A histidine in a short loop, just after a glycine, marks one edge of the site on this target, a DUF4192 family protein from Micromonospora globbae. The rest is largely strands and loops rich in valine, isoleucine and threonine. The binder is a nanobody, numbered sequentially along its chain rather than by an antibody scheme. All structures and outcomes here are computed, not measured.

Target: MTHNQPARLPVTSISDLLAAVPYLLGFHPADSLVTIGITGHRITVAARTDLPAPATIPDWAPRAARQHLALLRNVDATTAILIGYGPATTVTPVIDAITPPLHAAGITIVDTLHVTDGRYHSATR

Starting nanobody: QVQLVESGGGLVQAGGSLRLSCAASGSIAGLDFLGWYRQAPGKQRELVAAIINGRLTLYADSVKGRFTLSRDNAKNTVYLQMNSLKPEDTAVYYCNVKGGRSYWGQGTQVTVSS

A model of the two together, with the target as the first chain:
């Protein structure tokens, strides 16, 4: 039975992707890191975690990477999009810290998005 | 190591079309990401269009319906057909491919005059 879920519609834009996240999670993320897993053409929210306090990032990052990786593997995804919800000053160091261990584990991060105040921009370097 | 060469940029009047090409020095078949970014002066780089896992195509909202991303695996080339061009599309366009490592072209200028 079909419900009002944006994930059943084709996702063809970044805005479509971002609009799908709250429906996939069941709530609107805030101050969060979300990992989108991509398997073939199928998109899923593989993981969401709170943004850590800055001082805790070095201890947090390898644990979060293992958690996000395990969830990506549950959906057979080796490609991902990272989405940081929050101010750039809090999001950027979190994404920078989790990216190397995900790469080392074989995850291709195809784009990185920062979402602040309902606007987004690509932060892929 | 993959090298990328963009071509097809130039000056065009608003409403016009351009086709960008990105020729790769190696196989693009099986790569996780094939796409185009653009950067206008004083702005952050933004994703324009991407093919992910060879199966999912995404576009920036500002170009959807006007731009079409495609590829020719036999020629190891990625294309961006840009129709109904607007002055806001003026930028340096960069080809990017990812499949373990990320590789960037040097960029091609697109200038859309009113």
């Amino acid at each position: 039975m079909t419900h009002n879920q944006p994930a059943r519609l084709p996702v063809t834009s970044i805005s479509d992707l971002l609009a799908a996240v709250p429906y996939l999670l069941g709530f609107h993320p805030a101050d969060s890191l979300v990992t989108i897993g991509i398997t073939g053409h199928r998109i899923t929210v593989a993981a969401r975690t709170d943004l850590p306090a800055p001082a805790t990032i070095p201890d947090w990052a390898p644990r979060a990477a293992r958690q996000h990786l395990a969830l990506l593997r549950n959906v057979d995804a080796t490609t991902a999009i990272l989405i940081g919800y929050g101010p750039a000053t809090t999001v950027t160091p979190v994404i920078d810290a989790i990216t190397p261990p995900l790469h080392a584990a074989g995850i291709t991060i195809v784009d990185t998005l920062h979402v602040t105040d309902g606007r987004y921009h690509s932060a892929t370097r | 190591q993959v090298q990328l060469v963009e071509s097809g940029g130039g000056l065009v009047q608003a409403g016009g079309s351009l086709r960008l090409s990105c020729a790769a020095s190696g196989s693009i078949a099986g790569l996780d990401f094939l796409g185009w970014y653009r950067q206008a002066p004083g702005k952050q780089r933004e994703l324009v269009a991407a093919i992910i896992n060879g199966r999912l195509t995404l576009y920036a909202d500002s170009v959807k319906g006007r731009f079409t991303l495609s590829r020719d695996n036999a020629k190891n080339t990625v294309y961006l057909q840009m129709n109904s061009l607007k002055p806001e599309d003026t930028a340096v366009y960069y080809c990017n491919v990812k499949g373990g490592r990320s590789y960037w072209g040097q960029g091609t200028q697109v200038t859309v005059s009113s």

Each variant is made from, and compared with, the best design so far, called the reference. All mutations are in the binder.

## Position 58

Q: Would you expect Leu58Tyr to loosen the binder's hold on the target?

A: Yes, the predicted hold is far looser. Leu58, in CDR2, rests against target Val11 and Thr12. The tyrosine variant cannot be placed reliably, so its contacts are unknown, but a rigid, bulky ring may not fit beside this strand.

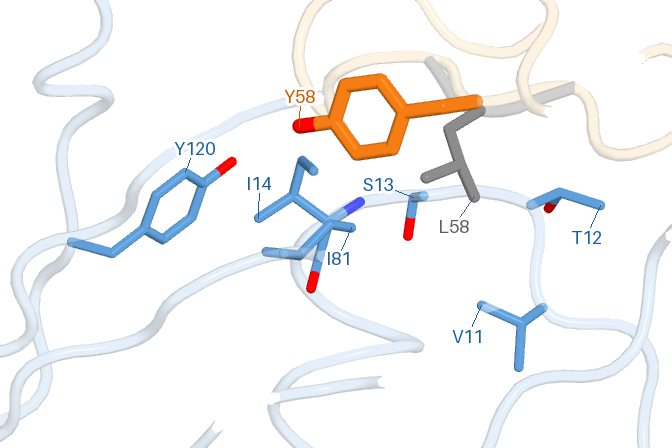
Leu58Tyr overlaid on the earlier pose near target Val11, Thr12 and Ser13, with the old side chain gray, the new one orange and target residues blue. Dashes in these pictures mark polar contacts in a single prediction; the discussion ignores those that don't recur across predictions.

## Position 57

Q: Does Thr57Ser improve, impair or maintain predicted binding?

A: It likely maintains it. Both residues only graze target Val11 and Thr12, so threonine's extra methyl group in CDR2 seems to contribute little. The starting design remains the reference.

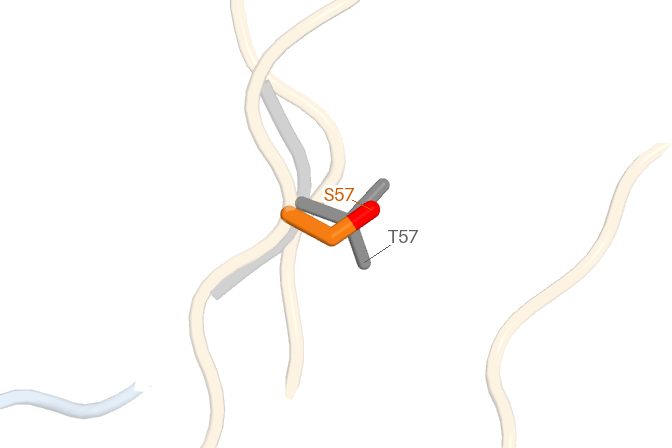
Thr57Ser, with no target residue near enough to draw.

## Positions 32, 33 and 56

Q: Is Asp32Asn/Phe33Val/Leu56Arg a favourable change?

A: No, it is predicted to be highly unfavourable, and the binder docks differently. In CDR1, residue 32 leaves target Thr79 and Thr108 for Gly40 and His41, while residue 33 loses target Val110. In CDR2, Leu56 lies against target Ile38, His41 and Ile43, whereas arginine hydrogen-bonds to the target's Val110 backbone. Lost nonpolar contact may matter, but no single mutation can be blamed.

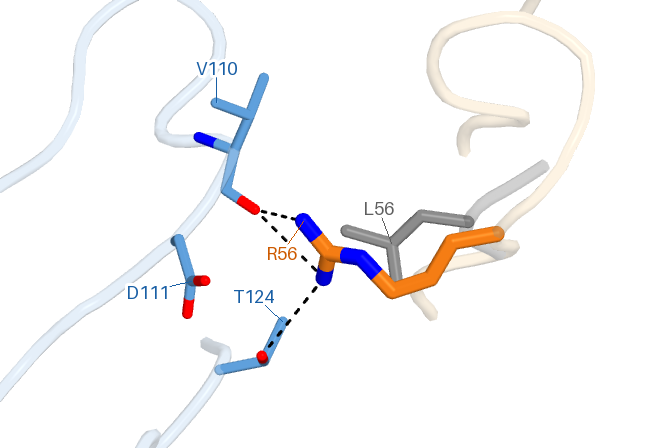
Leu56Arg near target Val110, Asp111 and Thr124, with the old binder overlaid on the new pose.

## Positions 32, 55 and 57

Q: Does the Asp32Asn/Arg55Glu/Thr57Ile variant bind less well than the reference?

A: No, it is predicted to bind better and becomes the reference. Residue 32 moves its hydrogen bond from target Thr108 to Thr79. Glu55, in CDR2, keeps arginine's contacts with target Gly40 and His41 and adds a hydrogen bond to that histidine, a natural partner for a carboxylate. Ile57 still only skims the target. The new polar pairings may help, though the credit cannot be divided.

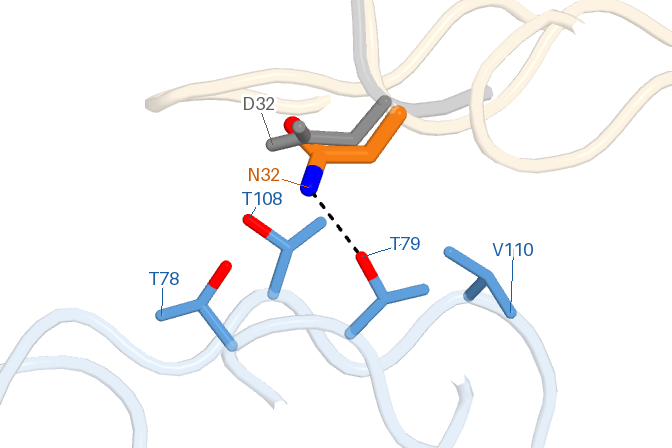
Asp32Asn beside target Thr78, Thr79, Thr108 and Val110.

## Position 56

Q: Would you expect Leu56Phe to loosen the hold?

A: No, the predicted hold is about the same, so leucine stays. Phenylalanine keeps the contacts with target Ile38, His41 and Ile43 and also reaches Val11. This mostly hydrophobic patch seems to accept a larger nonpolar group without rewarding it.

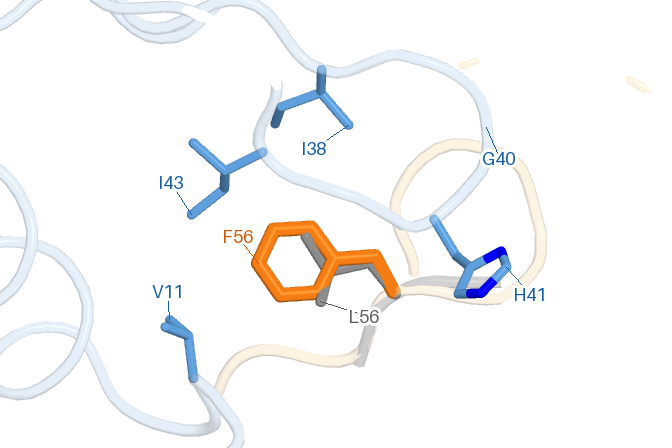
Leu56Phe among target Val11, Ile38, His41 and Ile43.

## Positions 32, 58 and 98

Q: What is the likely effect of Asn32Leu/Leu58Thr/Lys98Tyr on binding?

A: It likely impairs it severely, and no dependable pose emerges. In the reference, Asn32 hydrogen-bonds to target Thr79, Leu58 covers target Val11 through Ser13, and Lys98 in CDR3 bonds to the target's Val110 backbone. Any of these could be the costly one to disturb.

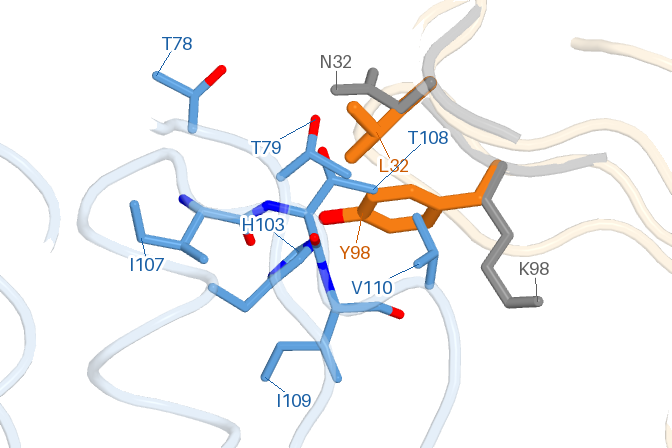
Lys98Tyr and Asn32Leu overlaid on the earlier pose near target Thr79, Thr108 and Val110.

## Positions 53, 55 and 100

Q: Could you say whether Asn53Thr/Glu55Thr/Gly100His is favourable?

A: It is predicted to be neutral and is not kept. In CDR2, Thr53 retains asparagine's hydrogen bond to the target's Gly40 backbone but loses those to Ile38 and Thr79. Thr55 bonds to the backbone of target Gly40 and His41, and the backbone of His100, in CDR3, bonds to target His103. Gains and losses may cancel.

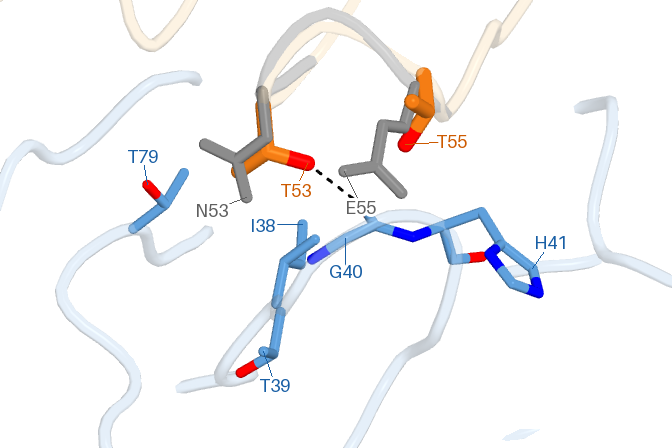
Asn53Thr and Glu55Thr near target Ile38, Gly40, His41 and Thr79.

## Position 98

Q: Does the Lys98Tyr variant bind less well than the reference?

A: Yes, far less well in the prediction. Lysine lies along target Val110 and hydrogen-bonds to its backbone, while tyrosine gives up both for contact with target Thr108. A flexible chain with an amino tip probably reaches that backbone as a stiff ring cannot. This mutation alone could account for the loss with Asn32Leu/Leu58Thr/Lys98Tyr.

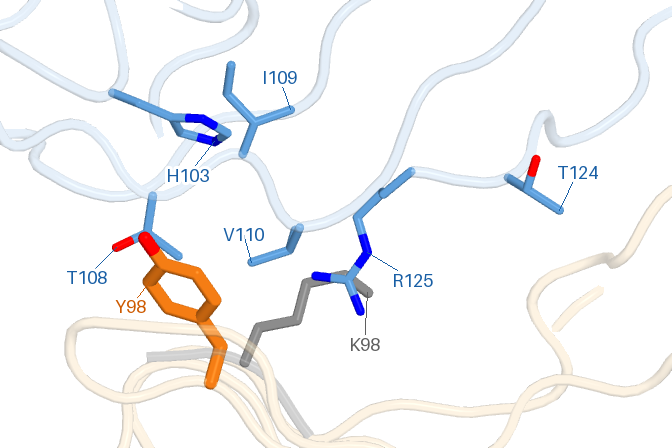
Lys98Tyr near target Thr108, Ile109 and Val110.

## Position 53

Q: Would you expect Asn53His to loosen the hold?

A: Yes, it is predicted to loosen. Histidine still hydrogen-bonds to target Gly40 and Thr79 but loses asparagine's bond to the Ile38 backbone. Binder Asn32 also loses target Thr79 and Thr108, suggesting that the larger ring unsettles its neighbours.

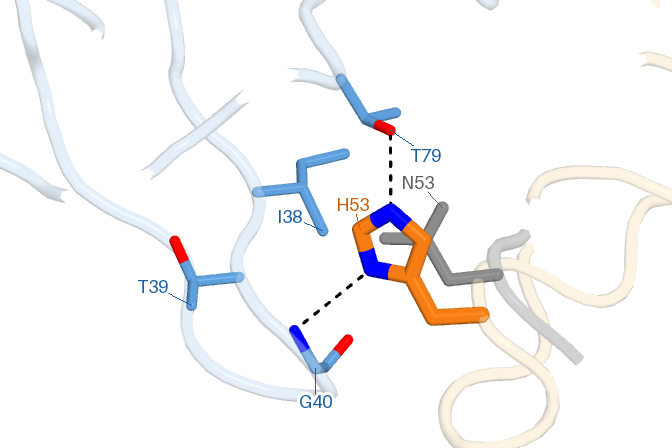
Asn53His beside target Ile38, Gly40 and Thr79.

## Position 53 again

Q: Does Asn53Ser improve, impair or maintain predicted binding?

A: It likely impairs it. Serine makes none of asparagine's hydrogen bonds to target Ile38, Gly40 and Thr79, and hardly meets those residues. It is probably too short, so polarity alone does not seem enough here.

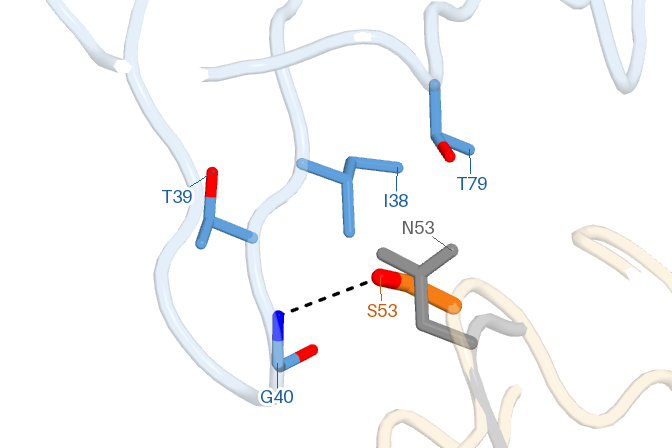
Asn53Ser near target Ile38, Gly40 and Thr79.

## Position 59

Q: Is Tyr59His a favourable change?

A: It is neutral in the prediction, and tyrosine stays. This CDR2 residue pairs backbone to backbone with target Thr12. Histidine preserves that pairing and extends it to target Ile14. Main-chain bonding would explain why the choice of ring matters little.

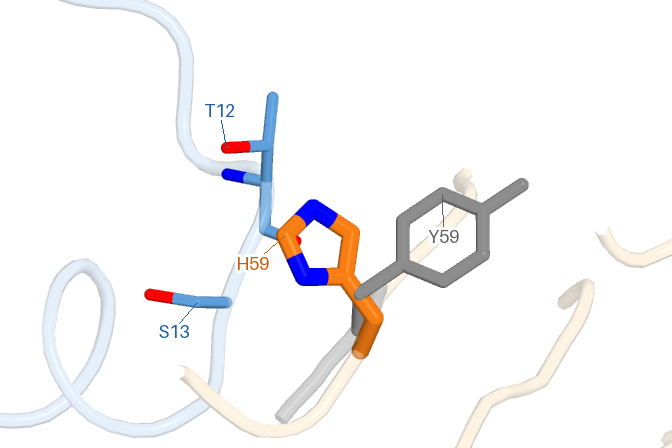
Tyr59His beside target Thr12 and Ser13.

## Position 52

Q: Does the Ile52Thr variant bind less well than the reference?

A: Yes, its predicted binding is far weaker. Ile52, in CDR2, spans target Ile38 and Val110. Threonine keeps Val110 but trades Ile38 for Thr79, and binder Tyr37 loses its hydrogen bonds to target Asp111 and Thr124. A hydroxyl is probably unwelcome between these hydrophobic side chains.

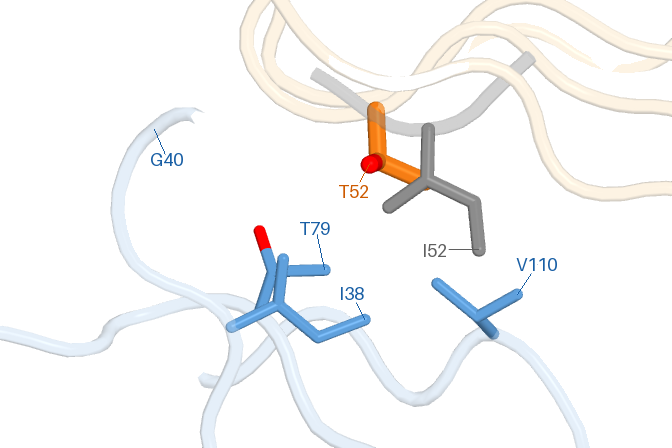
Ile52Thr among target Ile38, Thr79 and Val110.

## Position 100

Q: Would you expect Gly100Arg to loosen the hold?

A: No, the predicted hold tightens, and this becomes the reference. Glycine only brushes target His103, whereas Arg100 hydrogen-bonds to it through its own backbone. Replacing glycine may steady CDR3. However, His100 makes the same bond in a neutral variant, and the arginine side chain has no evident partner, so the contacts do not fully explain the gain.

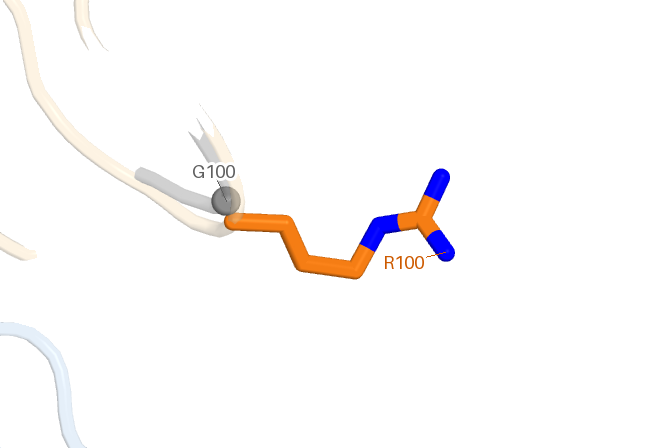
Gly100Arg, with no target residue close enough to show.

## Position 32

Q: How is Asn32Ile likely to affect binding?

A: It likely impairs it. Isoleucine still touches target Thr79 and Thr108 but cannot replace asparagine's hydrogen bonds to them. Binder Gly99 and Arg100 also lose their backbone bonds to the target. This threonine-rich spot appears to prefer a polar partner.

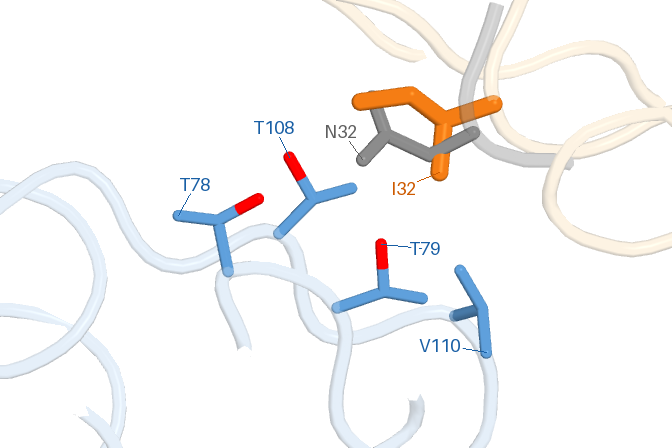
Asn32Ile beside target Thr78, Thr79 and Thr108.

## Position 33

Q: Would you call Phe33Val favourable?

A: Yes, it is predicted to be favourable and becomes the reference. Valine keeps the contact with target Val110. Binder Asn32 gains a hydrogen bond to target Thr78, and framework Arg45 pairs with the target's Thr124 backbone, although Tyr37 and Glu55 lose bonds to target Asp111 and His41. The smaller side chain may let the binder settle differently. The same mutation appears in the much poorer Asp32Asn/Phe33Val/Leu56Arg, which shows how a combination can hide a useful change.

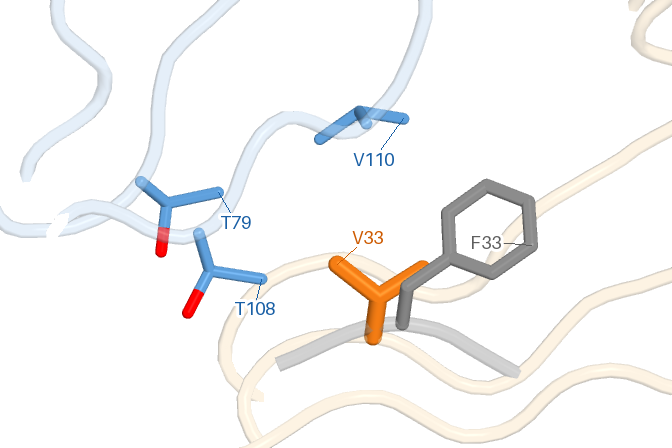
Phe33Val near target Thr79, Thr108 and Val110.

## Positions 52, 57 and 59

Q: Does the Ile52Asp/Ile57Thr/Tyr59Lys variant bind less well than the reference?

A: Yes, it is expected to bind far less well. Asp52 largely withdraws from isoleucine's patch of target Ile38, Thr79 and Val110. In this reference, Ile57 touches target Leu9 and pairs with the backbone of Pro10 and Thr12, and threonine loses all of that. Lys59 keeps its backbone pairing but loses target Val11. Given Ile52Thr, the charge at 52 is a plausible cause, though it is not isolated.

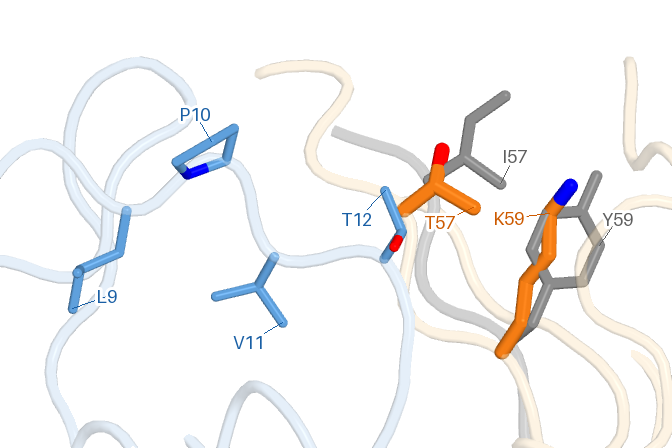
Tyr59Lys and Ile57Thr along target Leu9, Pro10, Val11 and Thr12.

## Position 52 again

Q: Would you expect Ile52Val to loosen the hold?

A: No, the predicted hold is essentially unchanged, and isoleucine stays. Valine keeps the contacts with target Ile38, Thr79 and Val110. Since it is about the size of threonine, which fares much worse in an earlier reference, nonpolar character probably matters more than length.

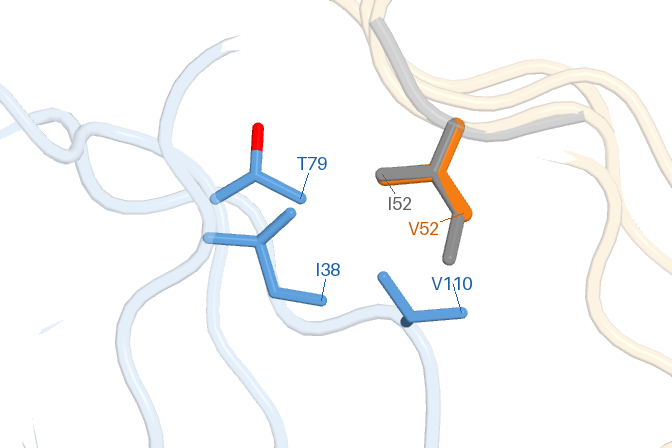
Ile52Val among target Ile38, Thr79 and Val110.

## Positions 56, 57 and 58

Q: Does Leu56Asn/Ile57Val/Leu58Pro improve, impair or maintain predicted binding?

A: It likely impairs it greatly. Asn56 exchanges leucine's contacts with target Pro10 and Thr12 for hydrogen bonds to the Val11 and His41 backbone. Val57 loses the backbone pairing, and Pro58 gives up leucine's close fit against target Thr12, Ser13, Ile14 and Leu17. Proline suits strands poorly and may distort this stretch, but all three mutations could contribute.

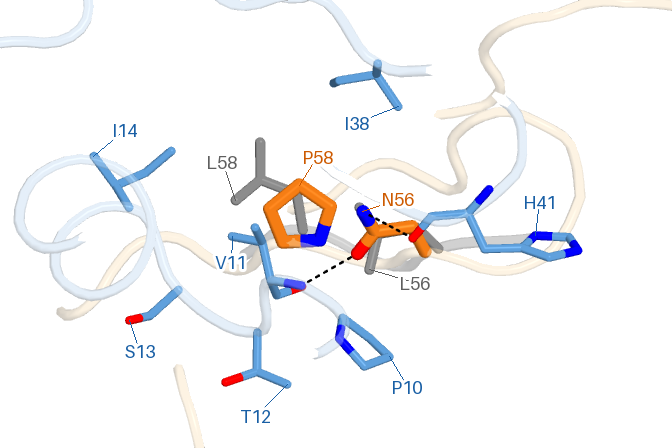
Leu56Asn and Leu58Pro near target Pro10 through Ile14 and His41.

## Position 56 again

Q: Is Leu56Glu a favourable change?

A: No, it is predicted to be unfavourable. Glutamate still touches target Pro10 and His41 and trades Thr12 for Leu9, but forms no hydrogen bond or salt bridge. A charge without a partner probably suits these surroundings less well than leucine or phenylalanine does.

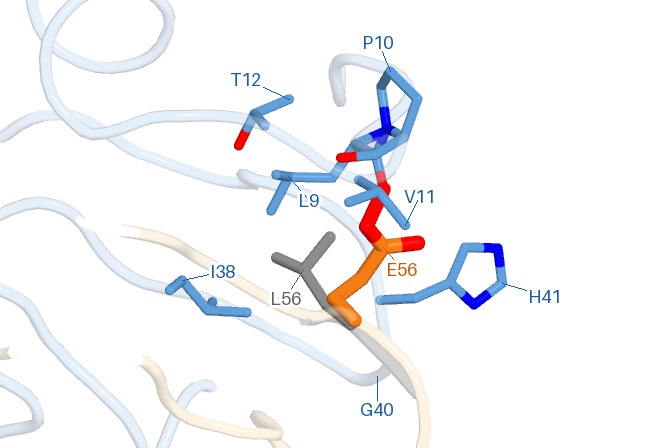
Leu56Glu near target Leu9, Pro10, Thr12 and His41.

## The overall best design

The best design is the reference reached with Phe33Val, carrying Asp32Asn/Phe33Val/Arg55Glu/Thr57Ile/Gly100Arg. It is predicted to bind far better than the start, and its interface is modelled with confidence.

Final nanobody: QVQLVESGGGLVQAGGSLRLSCAASGSIAGLNVLGWYRQAPGKQRELVAAIINGELILYADSVKGRFTLSRDNAKNTVYLQMNSLKPEDTAVYYCNVKGRRSYWGQGTQVTVSS

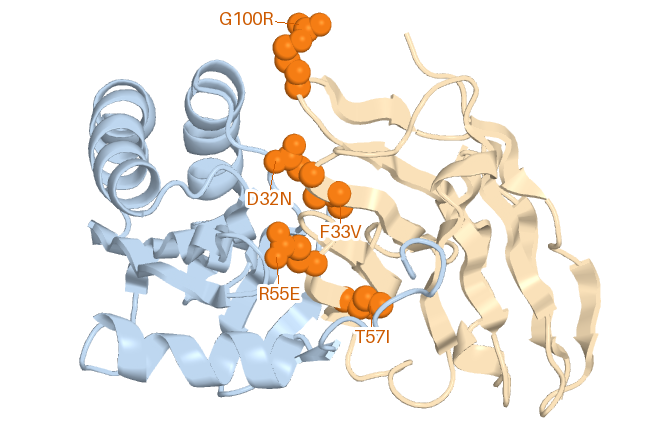
The final complex, with the target pale blue, the binder pale orange and side chains that differ from the start as orange spheres.

## What this target wants

The predictions favor a CDR2 that runs along target Pro10 through Ile14, pairing through the backbones of binder residues 57 and 59, with leucine at 58. They favor nonpolar side chains beside it: isoleucine or valine at 52, against target Ile38 and Val110, and leucine or phenylalanine at 56. At 33, valine does better than phenylalanine.

The favored polar residues are Asn53, for the backbone of target Ile38 and Gly40, and Asn32, for the target's threonines. CDR3 does best with Lys98 and Arg100. Glu55 and Ile57 belong to the best design, but their separate worth is unknown. So is that of framework Asp61 and Lys64, which meet target Ser15, Tyr120 and Asp16 and are never varied.

The predictions argue against tyrosine at 58 or 98, a polar residue at 52, glutamate at 56, histidine or serine at 53, and isoleucine at 32. Proline at 58 is also suspect, though it is tried only in combination.